The starting design is a 75-residue minibinder set against an ArsR-family regulatory protein from Aliicoccus persicus.

Target sequence: MKKCLIINDIDVLKSVSNPFRLDLIRRLFIEPKTGQMLADEMQLPRSKIHYHLNILITHGIIKICYEKKIKNIIHKYYAPTAQSLAVDEQILNYAINKQRKRHEP

Starting design: MLPMDREEANKVLDRFLESADELLRRYGVEVVVFRKGPDSGRLYLTFPRKDDGKPDEAAYRQAKEFIRRFRRALR

Here is the predicted structure of the unmutated complex.
């Protein structure tokens, strides 16, 4: 597992700029979980959970870390791809510079 | 590759900070938002892991204050 996932793409940043998806990420940082486990914890439909998990997978925030076969059913466990997330300075400087140019001496 | 629309970048970053603040408020999750080094510009998000110690109250207060100041600076 890599130490830090650096977010330097605005679309990747958008994928985590949602409190529901951040809460999914938080729960997965505690331990790997299936979509059903997350649905049970949050008392929400599996379809809603998987919709957001797929967004996070698409942007490399989480991955399927292993699978378990129990009674001929395959259970996919999700986990973060890194130990932490960071928004890169290039995005921060770009966003802040809008305001800075307004107030340049 | 960054977007050329600075206004969009500003709005997305503000929404990110708002989202992190909501989790921090709701769960007391240690969401550490800080710059790397004295002037290095990364915002880090960390979350408790199964083997981690308890959240630090000082870190929680620092994160909330940083988010508030940063969002104000974005306006």

The binder's first helix lays V12, F16, L23 and Y27 along the target from I10 to R27. Its second strand pairs with a target strand, L43 with V87 and L45 with L85, and binder F47 in the following loop rests on target I25, R26 and F29. Binder A9, L13, F70 and L74 cover the target helix around L92 and A95. All structures and changes in binding described here are computed, not measured.

## Mutant 1

The first mutant is E8->D + F16->V, and it is predicted to impair binding severely. No reliable pose emerges, so any explanation rests on the old contacts. Aspartate may be too short to keep E8's salt bridge with target K14, and valine probably cannot fill the space F16 occupies against target L13, V16, S17 and V87.

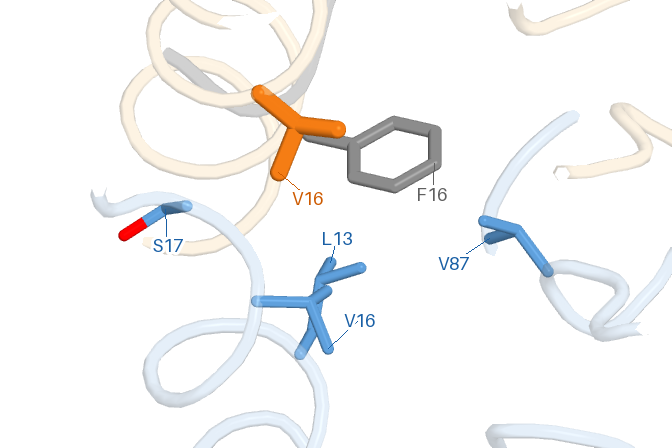
F16->V near target L13, V16, S17 and V87, with the old side chain gray, the new one orange and target residues blue. Here and below, any dashes link polar atoms that lie close in one sampled model; the text goes by what most predictions agree on, which may be fewer bonds.

## Mutant 2

When V31->A + Y44->E is introduced, predicted binding improves. On the binder's strand, Y44 lies against target C4 and A86, while E44 keeps the A86 contact and hydrogen-bonds to target S84. Binder T46 also gains a hydrogen bond to the backbone of target Q83. A31 only grazes target R26, so the new polar contacts are the likelier source of the gain, though neither substitution is tested alone. This becomes the working design.

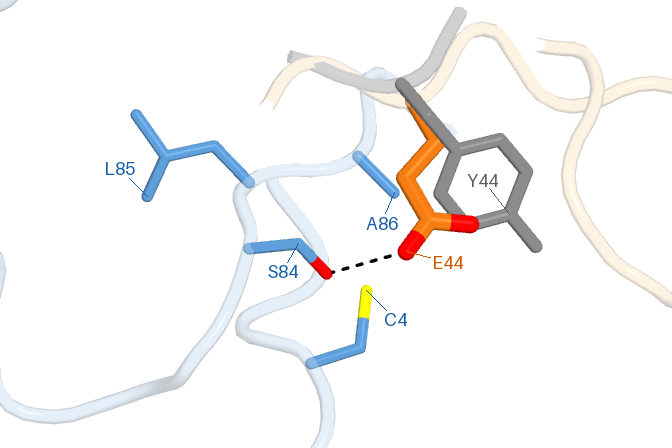
Y44->E beside target C4, S84, L85 and A86.

## Mutant 3

With G41->A + F47->R, modeled affinity falls below that of the working design. A41 touches target E89 but lacks glycine's backbone hydrogen bond to it. R47 gives up the ring's packing on target I25, R26 and F29, a largely nonpolar patch that probably suits a charged group poorly.

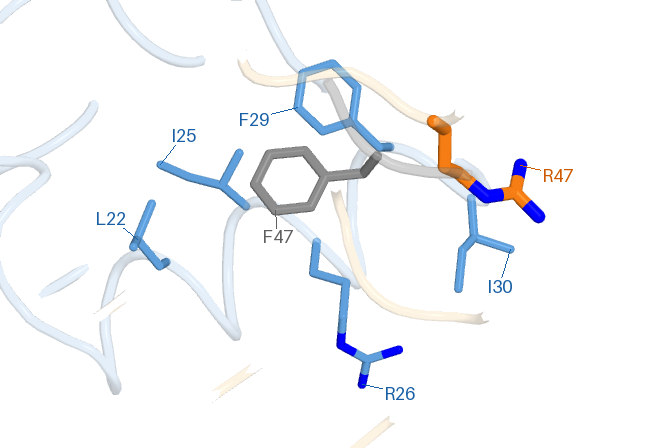
F47->R with target L22, I25, R26, F29 and I30.

## Mutant 4

Here the model is of G41->N + L43->V, which appears to weaken binding. V43 retains the strand pairing with target V87 and the contact with L92. N41 loses the backbone bond to target E89, perhaps because this loop favors a conformation easiest for glycine.

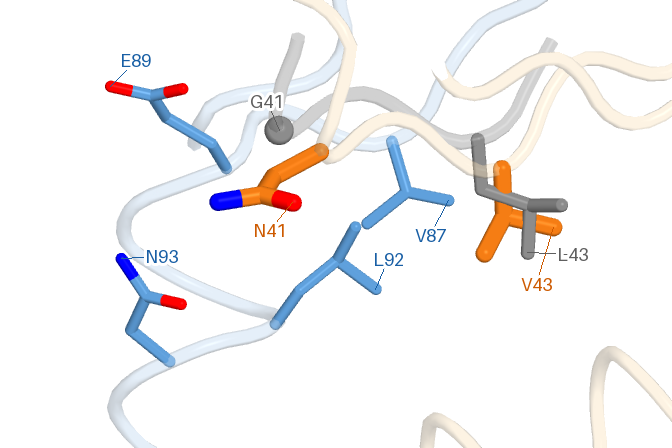
L43->V and G41->N near target V87, E89, L92 and N93.

## Mutant 5

Introducing L45->F + F47->H lowers predicted binding. F45 stays paired with target L85 and reaches L22, I25 and F29, but H47 holds only F29. The new ring at 45 apparently does not make up for a smaller, more polar one at 47, or may itself crowd the site.

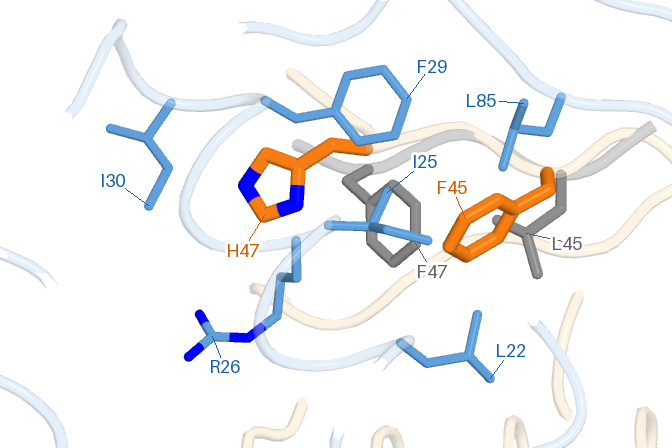
L45->F and F47->H among target L22, I25, R26, F29, I30 and L85.

## Mutant 6

For V12->I + L23->F, computed affinity drops sharply. I12 still sits on target I10, L13 and K14, though the backbone bond to S17 goes. F23 loses leucine's contacts with target P19 and D23, and binder Y27 loses its hydrogen bond to target R27. A rigid ring may fit poorly between these helices.

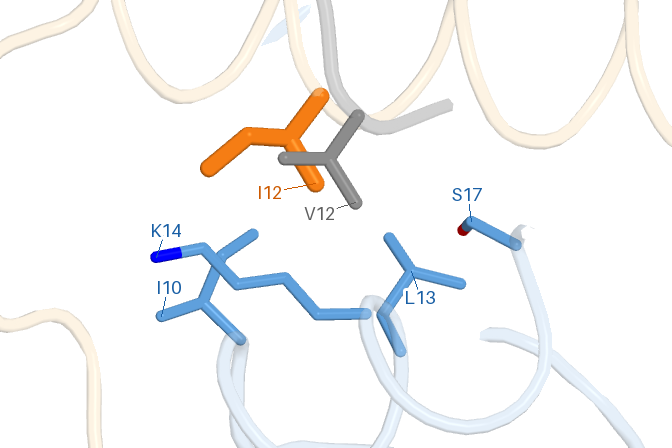
V12->I against target I10, L13, K14 and S17.

## Mutant 7

Modeling R42->Q + F47->L suggests weaker binding. Neutral Q42 forfeits the loop's salt bridge with target D88, and L47 merely brushes target I30, leaving the patch that phenylalanine covered. Either loss could matter.

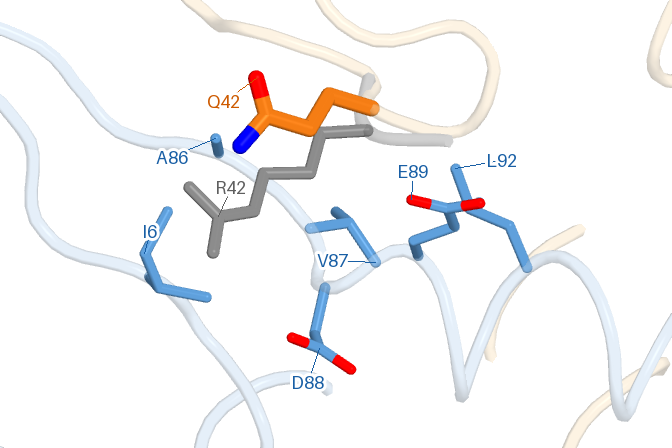
R42->Q near target I6, A86, V87, D88, E89 and L92.

## Mutant 8

When R6->D + L23->D enters the working design, predicted binding declines steeply, and the model finds no dependable pose. R6 had rested on target Y94, and L23 on target P19, L22, D23 and R26. Burying a carboxylate at 23, next to the target's own aspartate, is a plausible cause.

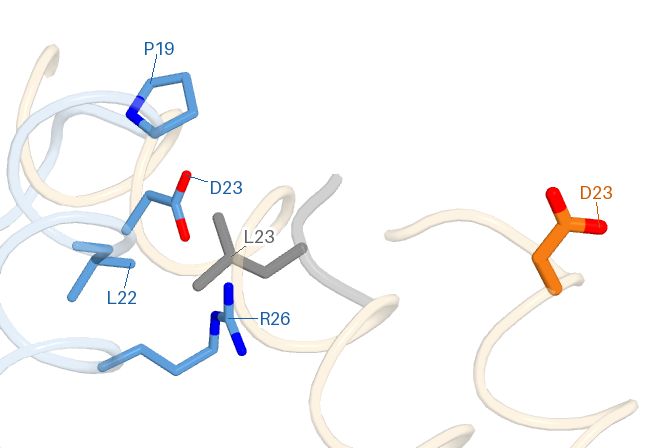
L23->D, laid onto the earlier design's pose, with target P19, L22, D23 and R26.

## Mutant 9

Mutant R42->K + L43->Y has lower predicted affinity than the working design. K42 keeps the charge and the contact with target I6, yet misses the salt bridge to D88, perhaps for lack of arginine's reach. Y43 preserves leucine's contacts, but binder L13 slips off target V87, which may reflect crowding.

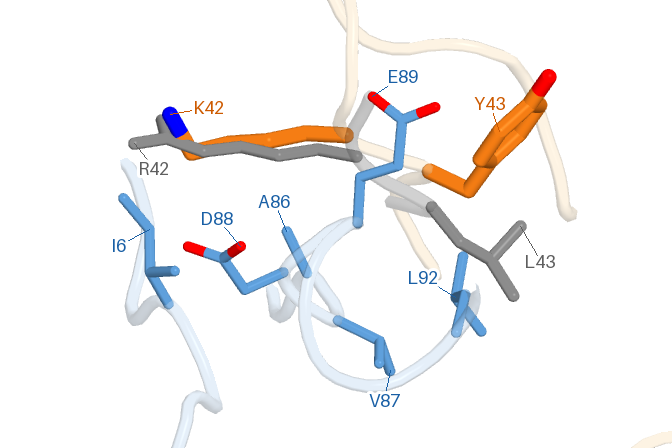
L43->Y and R42->K with target I6, A86, V87, D88, E89 and L92.

## Mutant 10

The pair Y27->P + L43->G is modeled to impair binding greatly. Proline removes Y27's hydrogen bonds to target D23 and R27 and may distort the binder's helix. G43 still pairs with target V87 but has no side chain to cover L92.

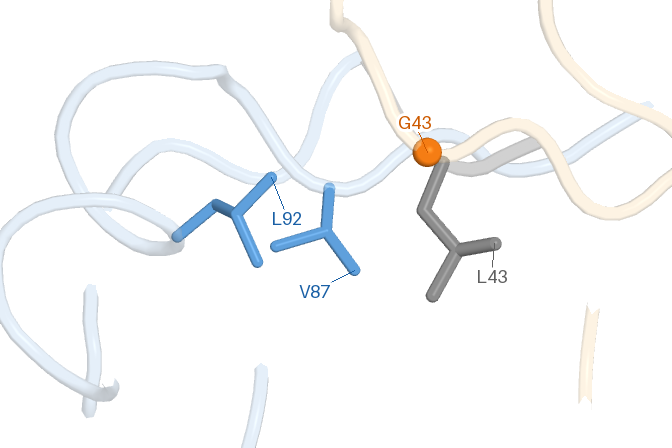
L43->G beside target V87 and L92.

## Mutant 11

With R6->P + V12->I in place, predicted binding improves. P6 trades target Y94 for K98 and lies at the start of the helix, where proline is usually well tolerated. I12 keeps all of valine's contacts and adds nonpolar bulk. Elsewhere, binder R26 gains a salt bridge with target D23, and binder K50 a backbone bond with target I30. The credit cannot be divided, but the result points to L23->F as the likelier problem in mutant 6. Both substitutions join the working design.

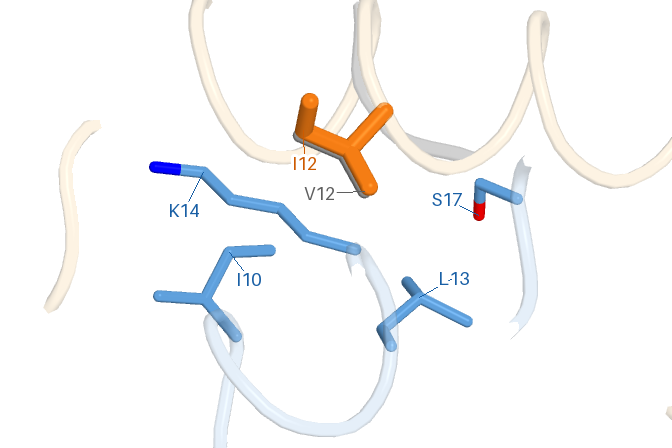
V12->I with target I10, L13, K14 and S17.

## Mutant 12

Under L2->F + K50->P, computed affinity decreases. F2 finds new contacts with target Q90 and Y94. P50, however, has neither an amide hydrogen nor a charge, and the loop loses both its backbone bond to target I30 and its salt bridge with E31, which probably outweighs that gain.

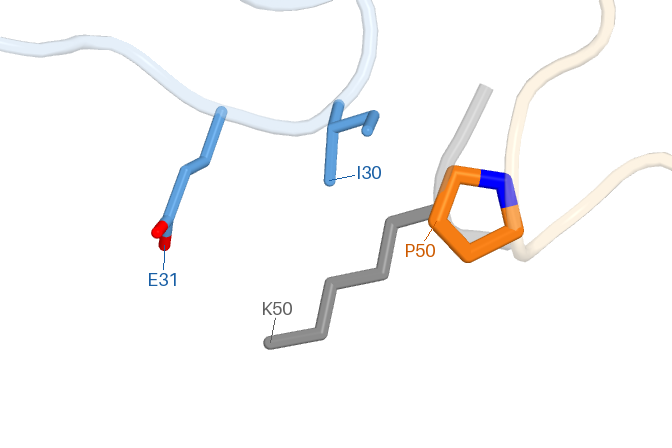
K50->P next to target I30 and E31.

## Mutant 13

The model of A9->V + P48->Y indicates impaired binding. A9 fits against target Y94 and A95, whereas V9 leaves A95 for I10, and binder M4 comes off Y94. In the loop, Y48 makes only slight contact, as proline did, and binder K50 loses its backbone bond to target I30.

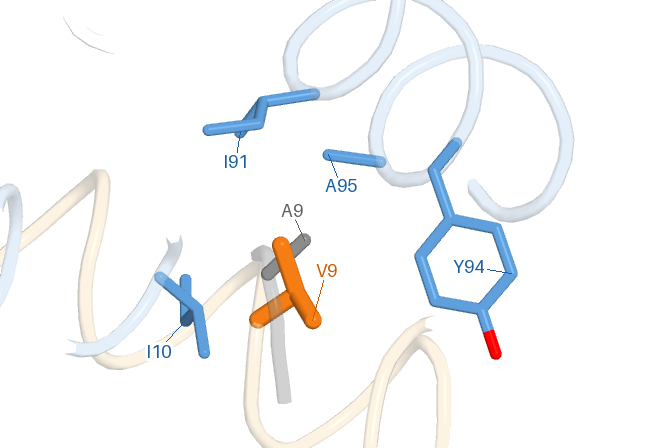
A9->V among target I10, I91, Y94 and A95.

## Mutant 14

When A9->V + R49->A is introduced, predicted binding declines. A49 gives up arginine's packing on target F29 and Q83. V9 shifts just as before, again with binder M4 losing target Y94. The repetition suggests that position 9 has little room for a branched side chain.

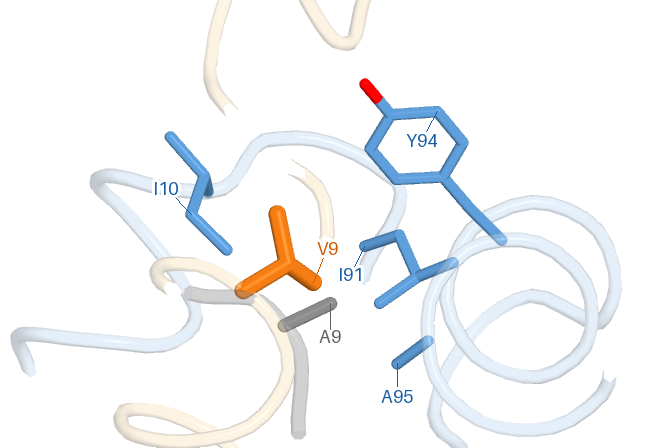
A9->V with target I10, I91, Y94 and A95.

## Mutant 15

For M4->R + G53->P, modeled affinity roughly matches the working design. R4 exchanges methionine's packing on target I10, I91 and Y94 for a backbone hydrogen bond to Y94, while position 53 stays clear of the target. New contacts from binder M1 and L2 may compensate. Neither substitution is kept.

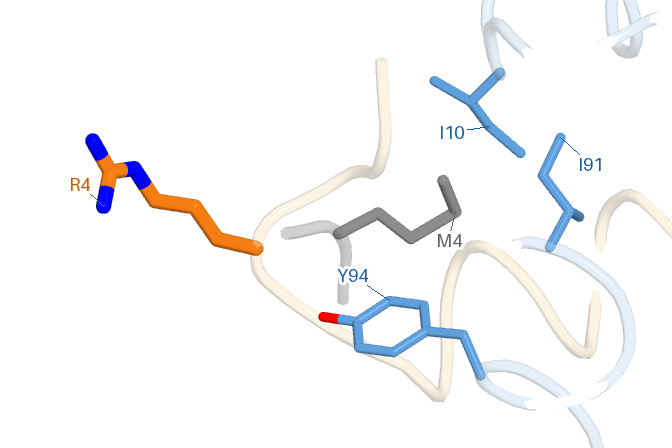
M4->R near target I10, I91 and Y94.

## Mutant 16

Next, N10->Q + L43->V is predicted to weaken binding markedly. N10 hydrogen-bonds to the backbone of target A95 and touches K98, and the longer glutamine loses both contacts. V43 keeps its strand pairing, but its side chain no longer lies on target V87. Side-chain length seems to matter at one or both sites.

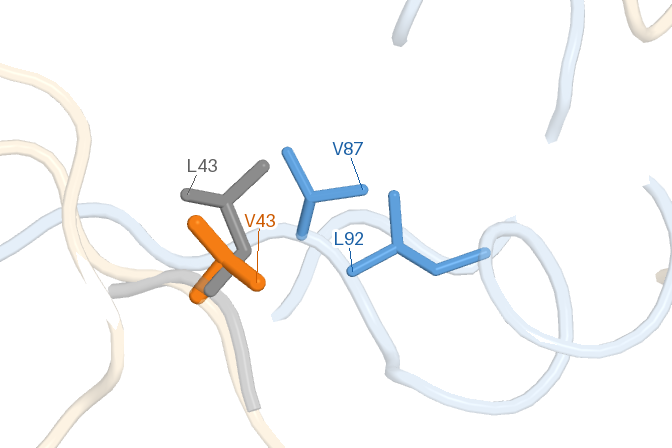
L43->V against target V87 and L92.

## Mutant 17

On introducing M4->I + P6->L, predicted binding falls steeply. I4 retains only target I10, and L6 moves from target K98 to Y94. These contacts do not explain so large a drop, since mutant 15 shed M4's packing at little predicted cost. Losing proline may alter how the helix begins.

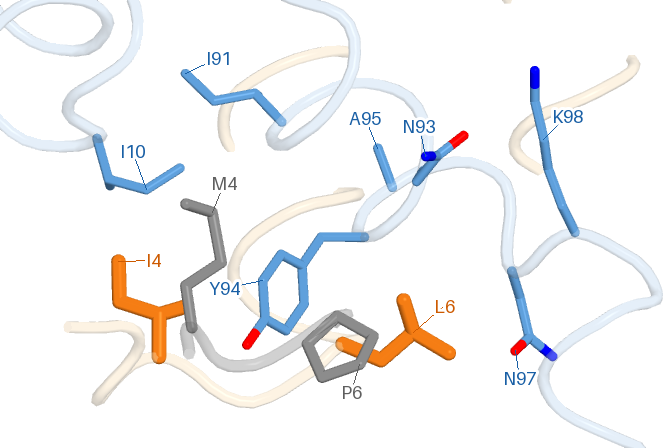
P6->L and M4->I with target I10, I91, N93, Y94, A95, N97 and K98.

## What this target wants

The best design is mutant 11, which carries R6->P + V12->I + V31->A + Y44->E and is predicted to bind far better than the start, with a confidently modeled interface.

Final design: MLPMDPEEANKILDRFLESADELLRRYGVEAVVFRKGPDSGRLELTFPRKDDGKPDEAAYRQAKEFIRRFRRALR

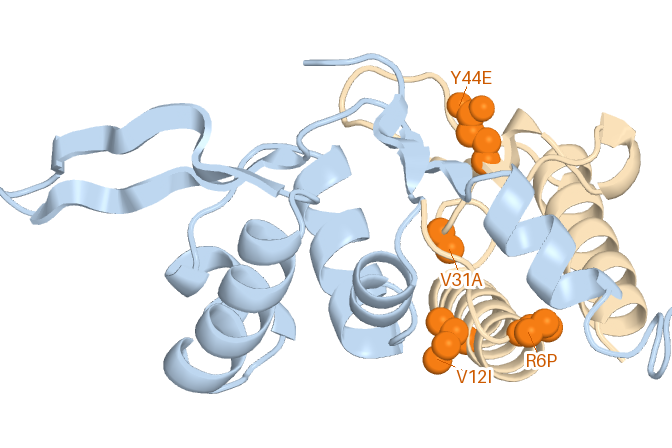
The final complex, with the target pale blue, the binder pale orange and side chains that differ from the start as orange spheres.

Because the substitutions come in pairs, preferences at single positions are inferences. Along the binder's first helix, the predictions favor proline at 6, a small residue at 9, asparagine at 10 and a nonpolar face of I12, L13, F16 and L23. Flanking that face, E8 pairs with target K14, and R26 and Y27 engage target D23.

Along the binder's strand, they favor intact backbone pairing with target L85 and V87, with leucines at 43 and 45 and glutamate at 44 reaching target S84. Glycine at 41 and arginine at 42 fare better than the alternatives tried. The loop beyond does best with phenylalanine at 47 on target I25, R26 and F29, and with R49 and K50 retained.

The predictions argue against charge or a ring at 23, shrinking F16, replacing F47 or L43, enlarging A9, and placing proline at 27 or 50, where it removes polar contacts.